The target was PTS fructose transporter subunit IIA from Clostridium.

Target sequence: MMNVILAVKGEQAMVGMIITGHGNFASGLLSALKLLLGEPPLVWAVDFSEDQSTDELKENLLKAVSHSEESILILADIKGGSPYNQSVLIKSELTKRNIEVVSGTNLPMLILGALERKDKTVEEVAKQVLVNGKAGIDQFILKTNLQTISDRDDGI

Starting binder sequence: SEEEARDARAFRALEDVRVILLSIMPPGEARRLLRKAMDERKLSPAGRAEMERLFDEQVAELEAQ

Co-folded model of the target and the binder:
């Protein structure tokens, strides 16, 4: 009891993470994250299924937010979709909580968030997951076609 | 043993984490985060040593390109 309480307080600086999106987006990405990192604490998935209203989605997001009193990073699938919009609404309503919302969520963003959150604020984690999430988006291009265009494109 | 099987699964997953991190950030930052991932998976001391060796090898290969 005593050691658990002290460890939780010392680790309460750790940002909680909520993944949310259409269908099994959130639960699917959480499954992949667990494969890579094991059982990261304070990470929750909130799916938006076809049978749910946006009010039910918001209730589930609020429940996930309530699992921790720490800062929360909400990672949504697409900008402007209901998971994103309800998350933005929750951030605007819970003015005493530090909540950041990002969209375009991919697995590198989740890996980065899970590994950086012990040492950084939610604002810092949000910015970094966006930078590194974009860095992992790429297209395979045969180098023979690029060798005649520019030397600046010859690096990985 | 169960402990050895858990360690082997952790090692396999962390090989992918190593590759992902080095594909999206400079080696110094990638190493820092890989060490955090090894902590999260509670990788054995032997597994950590091998992962560090593989990390150095991968960085050397990337720099030779």
């Amino acid at each position: 009891m005593m050691n658990v309480i002290l460890a939780v307080k010392g680790e309460q600086a750790m940002v909680g993470m909520i993944i949310t999106g259409h269908g099994n987006f959130a639960s699917g990405l959480l499954s992949a994250l667990k494969l890579l990192l094991g059982e990261p604490p304070l990470v929750w998935a909130v799916d938006f299924s076809e049978d749910q209203s946006t009010d039910e989605l918001k209730e589930n997001l609020l429940k996930a937010v309530s699992h921790s009193e720490e800062s929360i990073l909400i990672l949504a699938d697409i900008k402007g979709g209901s998971p994103y919009n309800q998350s933005v609404l929750i951030k605007s309503e819970l003015t005493k909580r530090n909540i950041e919302v990002v969209s375009g969520t991919n697995l590198p963003m989740l890996i980065l968030g899970a590994l950086e959150r012990k040492d950084k604020t939610v604002e810092e984690v949000a910015k970094q997951v966006l930078v590194n999430g974009k860095a992992g988006i790429d297209q395979f291009i045969l180098k023979t076609n690029l060798q005649t265009i520019s030397d600046r494109d010859d690096g990985i | 043993s169960e402990e050895e099987a858990r360690d082997a699964r952790a090692f396999r997953a962390l090989e992918d984490v190593r590759v992902i991190l080095l594909s999206i950030m400079p080696p110094g930052e990638a190493r820092r985060l890989l060490r955090k991932a090894m902590d999260e998976r509670k990788l054995s001391p032997a597994g950590r040593a091998e992962m560090e060796r593989l990390f150095d090898e991968q960085v050397a290969e990337l720099e030779a390109q």

All structures were computed, and every reported shift in binding reflects a prediction of the variant's interface rather than a measurement.

The first step, E3A/L33V, was predicted to leave affinity about the same. Binder position 3 made no steady contact in either form. In the second helix, L33 had rested against target L115 and E116, whereas the shorter valine reached only L115. The starting design remained the current lead.

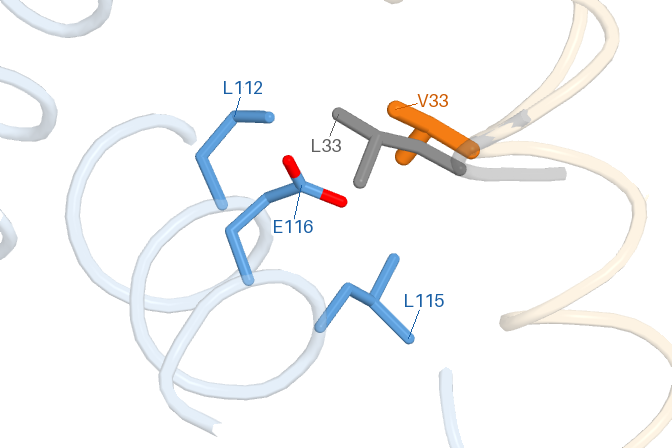
L33V beside target L112, L115 and E116, with the old side chain in gray, the new one in orange and target residues in blue. Only one of the repeated predictions is pictured each time, with dashes for its possible hydrogen bonds; the text counts only contacts that most of the models share.

M25V/E40L was expected to enhance affinity and became the current lead. Binder E40 had only grazed target L37, P40 and P41, while leucine packed against L37 and P40. Loop position 25 stayed in faint contact with target L112 and N132. Replacing a charge beside a nonpolar patch was the likelier source of the gain, although neither change was tested alone.

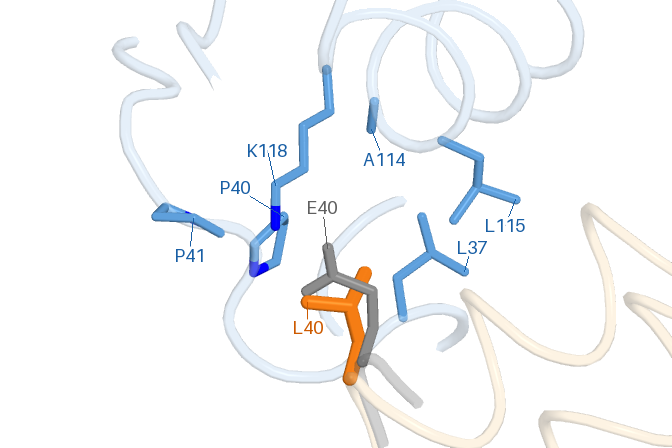
E40L among target L37, P40, P41 and L115.

With A13I/R41H, the design was predicted to bind much more weakly, and the pair was dropped. Isoleucine at 13 added target L35 to the existing contact with L36. Binder R41 had hydrogen-bonded to the target backbone at L35 and lain along L37 and G38; histidine bonded to the L36 backbone instead and no longer packed against G38. Arginine's reach may have mattered here.

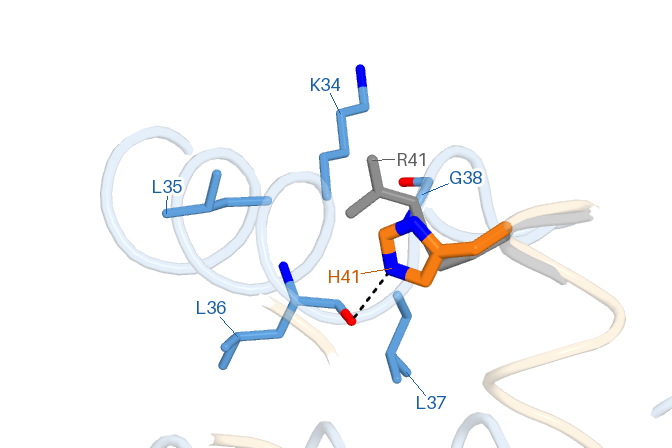
R41H beside the target stretch from K34 to G38.

I24T/K36I made no appreciable difference to predicted binding and was not kept. Position 24 exchanged contacts with target L112 and A135 for one with N132. Isoleucine at 36 still lay against target L115 but could not supply lysine's hydrogen bond to its backbone. Binder R32 also lost its salt bridge to target E116, suggesting that neither polar link was indispensable.

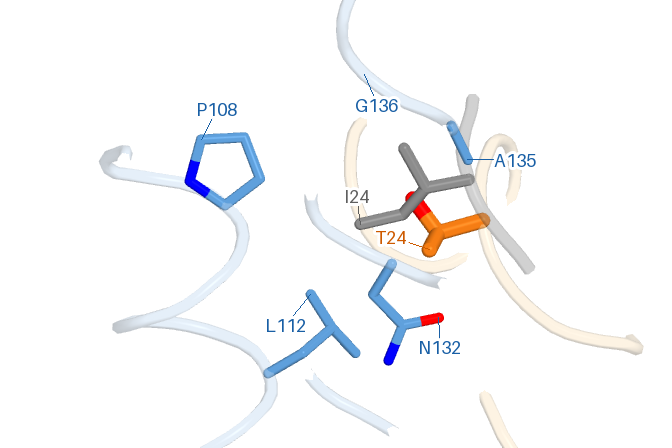
I24T with target L112, N132 and A135.

I20L/A37V was expected to reduce affinity and was set aside. Both positions gained neighbors: binder L20 met target P108 as well as I111, and binder V37 met target L37 as well as L115. The contacts alone did not explain the loss, though the branched valine may have needed more room than was available.

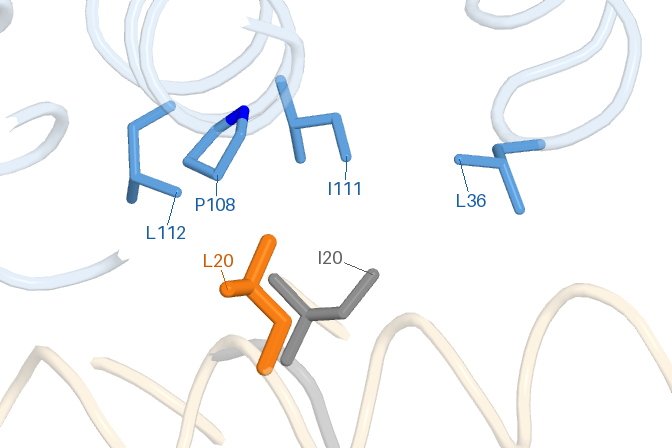
I20L among target L36, P108, I111 and L112.

The next step, E29L/A37S, was predicted to bind much worse and was discarded. Leucine at 29 removed a negative charge near target E116, which would ordinarily ease repulsion. Serine at 37 kept the contact with target L115, while binder R41 lost its contact with target G38. A hydroxyl against a nonpolar side chain was a plausible cost, but its effect was not isolated.

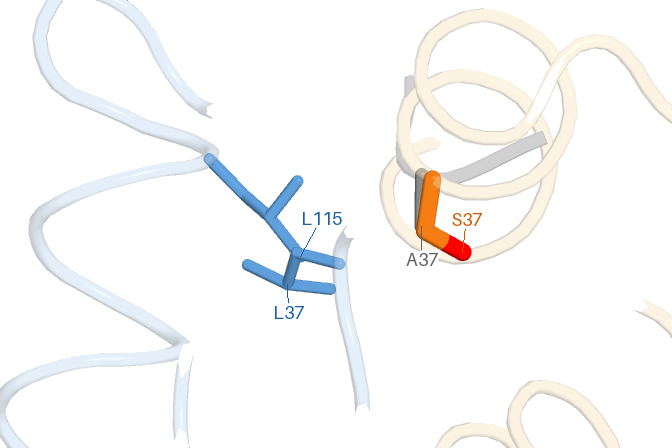
A37S beside target L37 and L115.

Predicted affinity held roughly steady with S23Y/V25Q. Binder S23 had only brushed target A135, whereas tyrosine lay against G136 and D138 and hydrogen-bonded to the latter. Glutamine at 25 gained a hydrogen bond to target N132. Such bonds may merely have replaced bonds to water, and the current lead was retained.

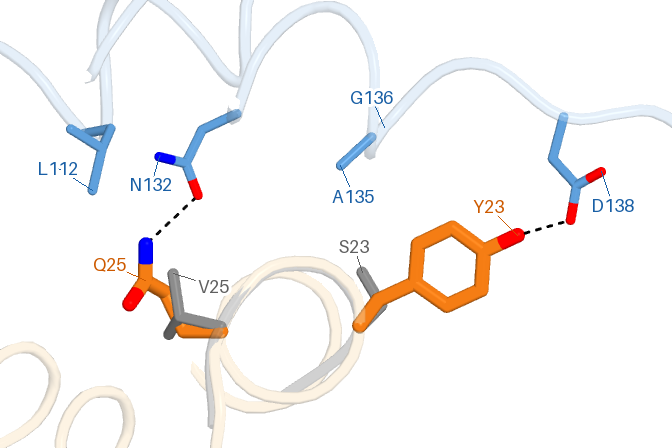
S23Y and V25Q with target N132, A135, G136 and D138.

L21F/R41Y was expected to reduce affinity sharply and was rejected. In the current lead, L21 lightly touched target I111 and L112, and R41 bonded to the backbone of target L35. The variant could not be placed reliably on the target, so crowding by either aromatic ring remained a conjecture.

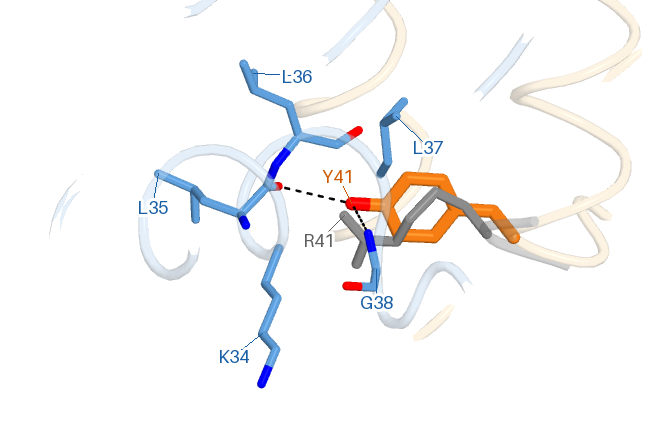
R41Y with target L35, L36, L37 and G38.

D16I/L33A was predicted to bind more tightly, and both changes joined M25V/E40L in the current lead. Binder D16 had scarcely reached target L36, but isoleucine packed against it, giving the leucine a nonpolar partner. Alanine at 33 preserved the contacts with target L115 and E116, and binder I24 gained one with target P108. The new packing at 16 and the reduced bulk at 33 could each have contributed.

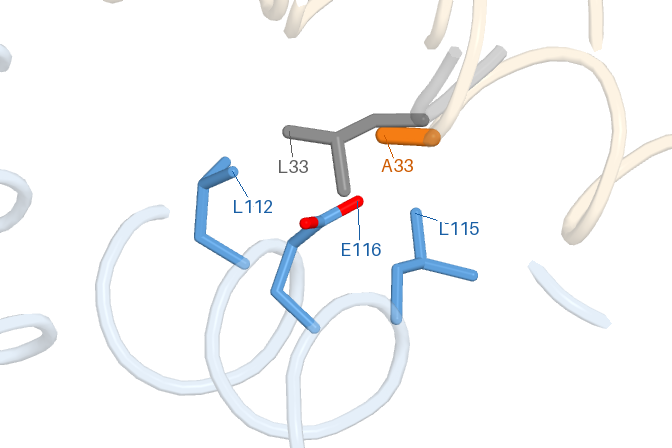
L33A beside target L112, L115 and E116.

Weaker binding was predicted for I24V/A33K, which was not adopted. Valine at 24 kept target N132 but lost P108. Lysine at 33 reached target L112 and formed a salt bridge with E116, yet binder R32 lost its own bridge to that residue and binder L40 left target P40. The new charge pair thus appeared only to replace an existing one.

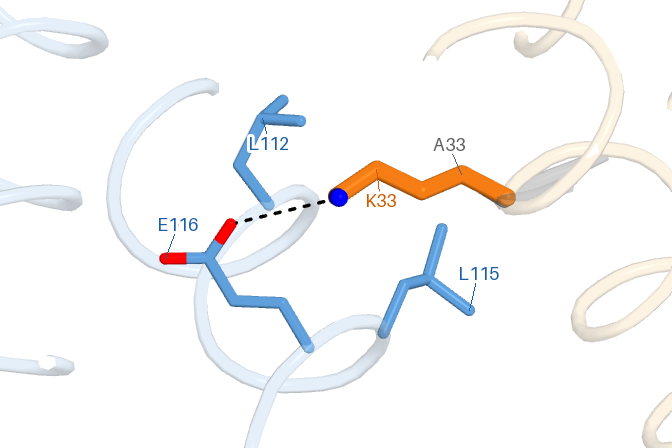
A33K with target L112, L115 and E116.

V17M/A37F was predicted to bind far worse and went no further. Binder V17 and A37 had sat against target L36 and L115, respectively, and no dependable arrangement emerged for their larger replacements. Taken with the valine and serine variants, this suggested that position 37 suited a very small nonpolar side chain.

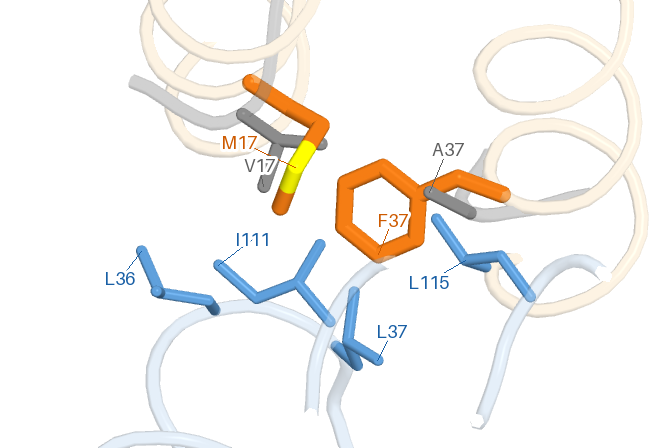
V17M and A37F among target L36, L37, I111 and L115.

L21S/V25S was expected to lower affinity, so the current lead stood. Both original side chains now packed against target L112, which the serines hardly touched. Binder V17 and I20 also lost their contacts with target L36 and I111. Removing the nonpolar cover from target L112 seemed to loosen packing along the binder's first helix.

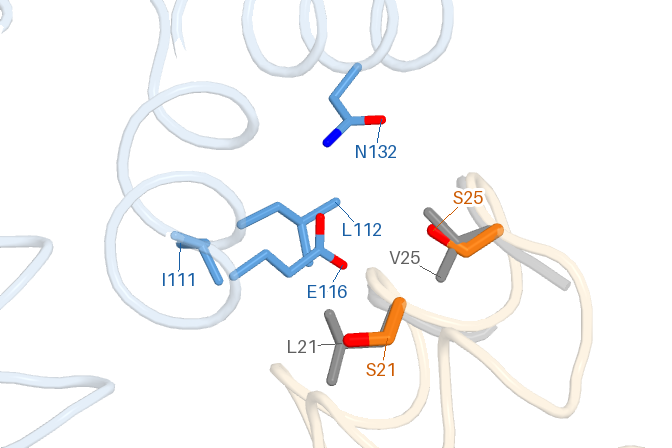
L21S and V25S near target I111, L112, E116 and N132.

For E29Q/Q58Y, predicted binding was essentially unchanged, and neither change was carried forward. Glutamine at 29 replaced a like-charge approach to target E116 with a hydrogen bond, but the salt bridge from binder R32 disappeared, perhaps offsetting the benefit. Position 58, in the binder's third helix, had no steady contact before or after.

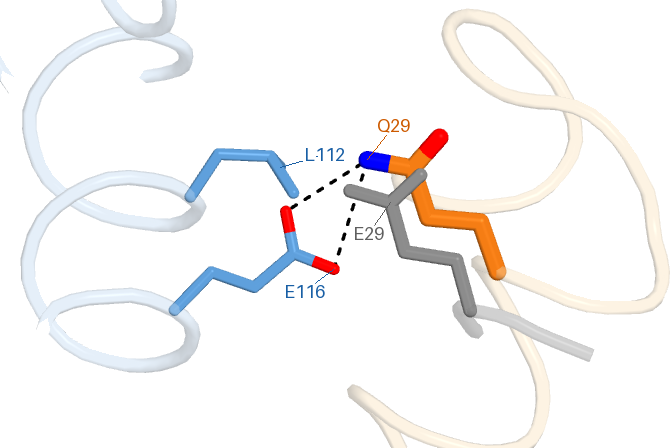
E29Q beside target L112 and E116.

A large drop in affinity was expected from L21F/R32D, and it was discarded. Phenylalanine at 21 spread from target L112 onto I111 and L115, while binder I20 lost its contact with I111. Aspartate at 32 gave up the salt bridge to target E116. Since other variants had lost that bridge at little cost, the ring or the added negative charge seemed the likelier cause.

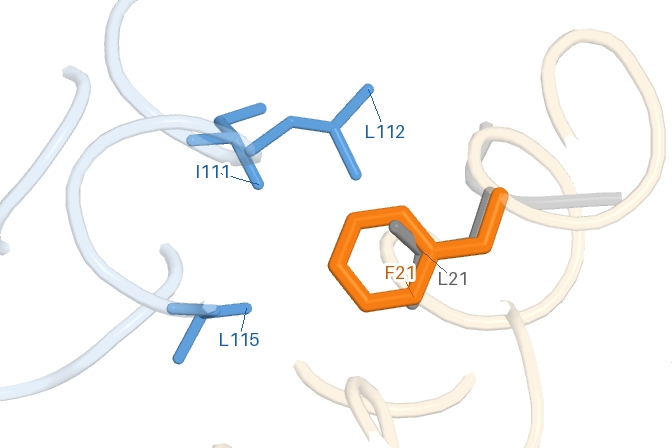
L21F with target I111, L112 and L115.

A13M/I24V was predicted to bind about as well as the current lead, which stayed in place. Methionine at 13 touched target L35 in addition to L36, and valine at 24 again lost target P108. Unless the two effects cancelled, this tolerance pointed toward A33K as the more damaging part of I24V/A33K.

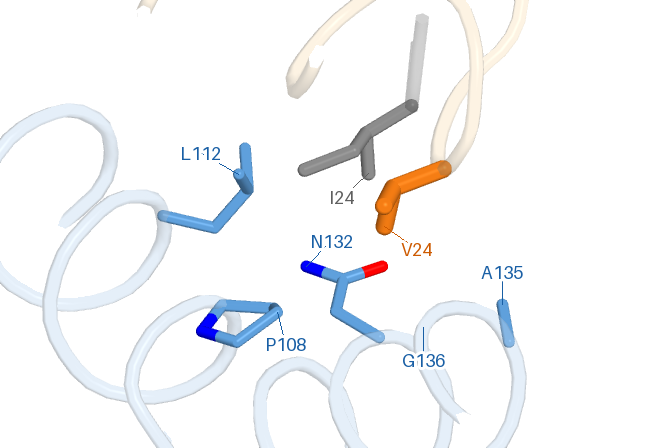
I24V among target P108, L112 and N132.

The variant L21E/I24L was predicted to bind much more weakly and was rejected. Glutamate at 21 gave up packing against target L112 and brought a negative charge close to E116, probably a double penalty. Leucine at 24 met target L112, N132 and A135 but not P108, and binder V17, R32 and R41 all lost contacts.

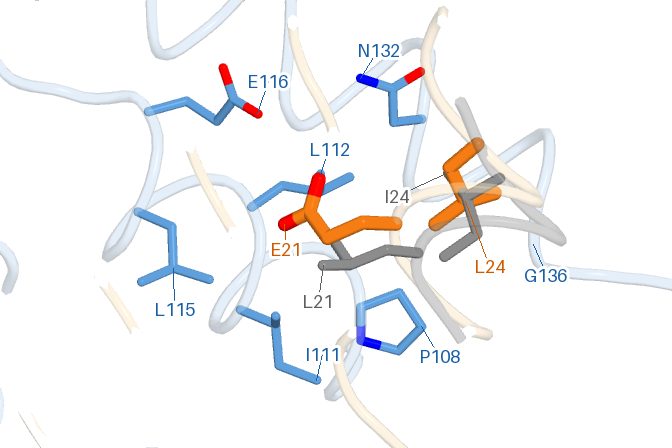
L21E and I24L with target P108, L112, E116 and N132.

L21Y/L40Y was expected to reduce affinity greatly and was not retained. The binder leucines had lain against target L112 and P40, respectively; with tyrosines, the modelled complex was too uncertain to interpret. Every replacement of L21 had accompanied a loss, consistent with a need for leucine's size and character, though each came with a second change.

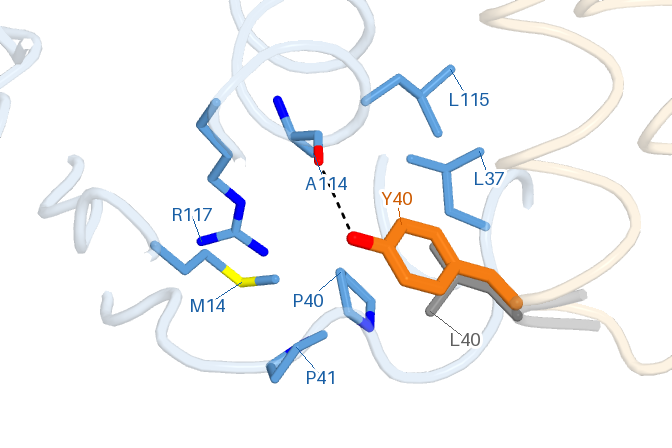
L40Y among target L37, P40, P41 and L115.

I24F/K36F left predicted affinity much as it was, and the current lead was kept. Phenylalanine at 24 added target L112, A135 and G136 to its contacts. The ring at 36 reached target M14 and K118 but gave up the hydrogen bond to the L115 backbone. Binder I20, L21 and R32 meanwhile lost contacts, so the rings seemed to redistribute packing without improving it.

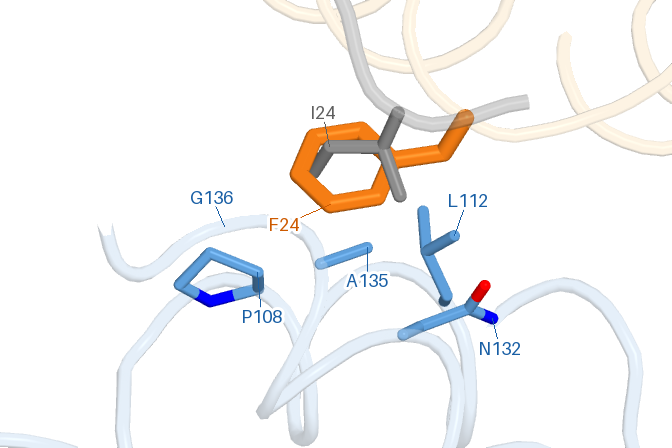
I24F with target P108, L112, N132, A135 and G136.

Much worse binding was predicted for L14K/A37V, which was dropped. Binder position 14 made no steady target contact in either form, while valine at 37 again touched target L37 as well as L115. The binder shifted, taking A13 and V17 off target L36 and I20 off target I111. Crowding at 37, or lysine disturbing the binder's own packing, could have caused the movement.

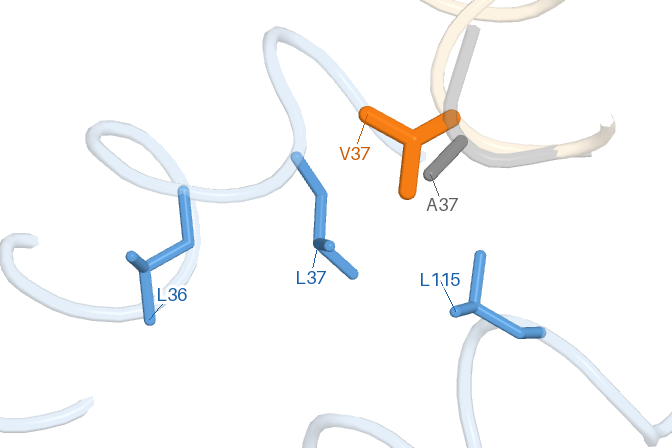
A37V beside target L36, L37 and L115.

The best design overall carried D16I/M25V/L33A/E40L and was predicted to bind much more tightly than the starting design, with a confidently modelled interface.

Final binder sequence: SEEEARDARAFRALEIVRVILLSIVPPGEARRALRKAMDLRKLSPAGRAEMERLFDEQVAELEAQ

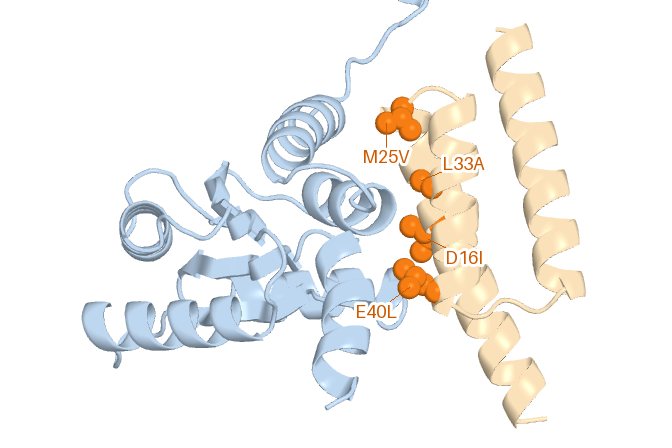
The final complex, with the target in pale blue, the binder in pale orange and the side chains of D16I/M25V/L33A/E40L as orange spheres.

Taken together, the predictions favored a mostly aliphatic face across two binder helices. In the first helix and adjoining loop, A13, I16 and V17 covered target L36, I20 met target I111, L21 and V25 covered target L112, and I24 met target P108 and N132. In the second, they favored alanines at 33 and 37 against target L115, leucine at 40 against target P40, and arginine at 41 reaching the backbone of target L35. Both gains included replacing an acidic residue with a nonpolar one beside a target leucine.

Because changes came in pairs, individual preferences remained inferences. The predictions argued most consistently against aromatic, polar or acidic residues at binder position 21, anything larger or more polar than alanine at 37, and rings in place of R41. Positions 24 and 36 were more permissive, and the polar links from binder R32 and K36 appeared dispensable. Extra hydrogen bonds, salt bridges or aromatic contacts brought no predicted gain where existing contacts were lost in exchange.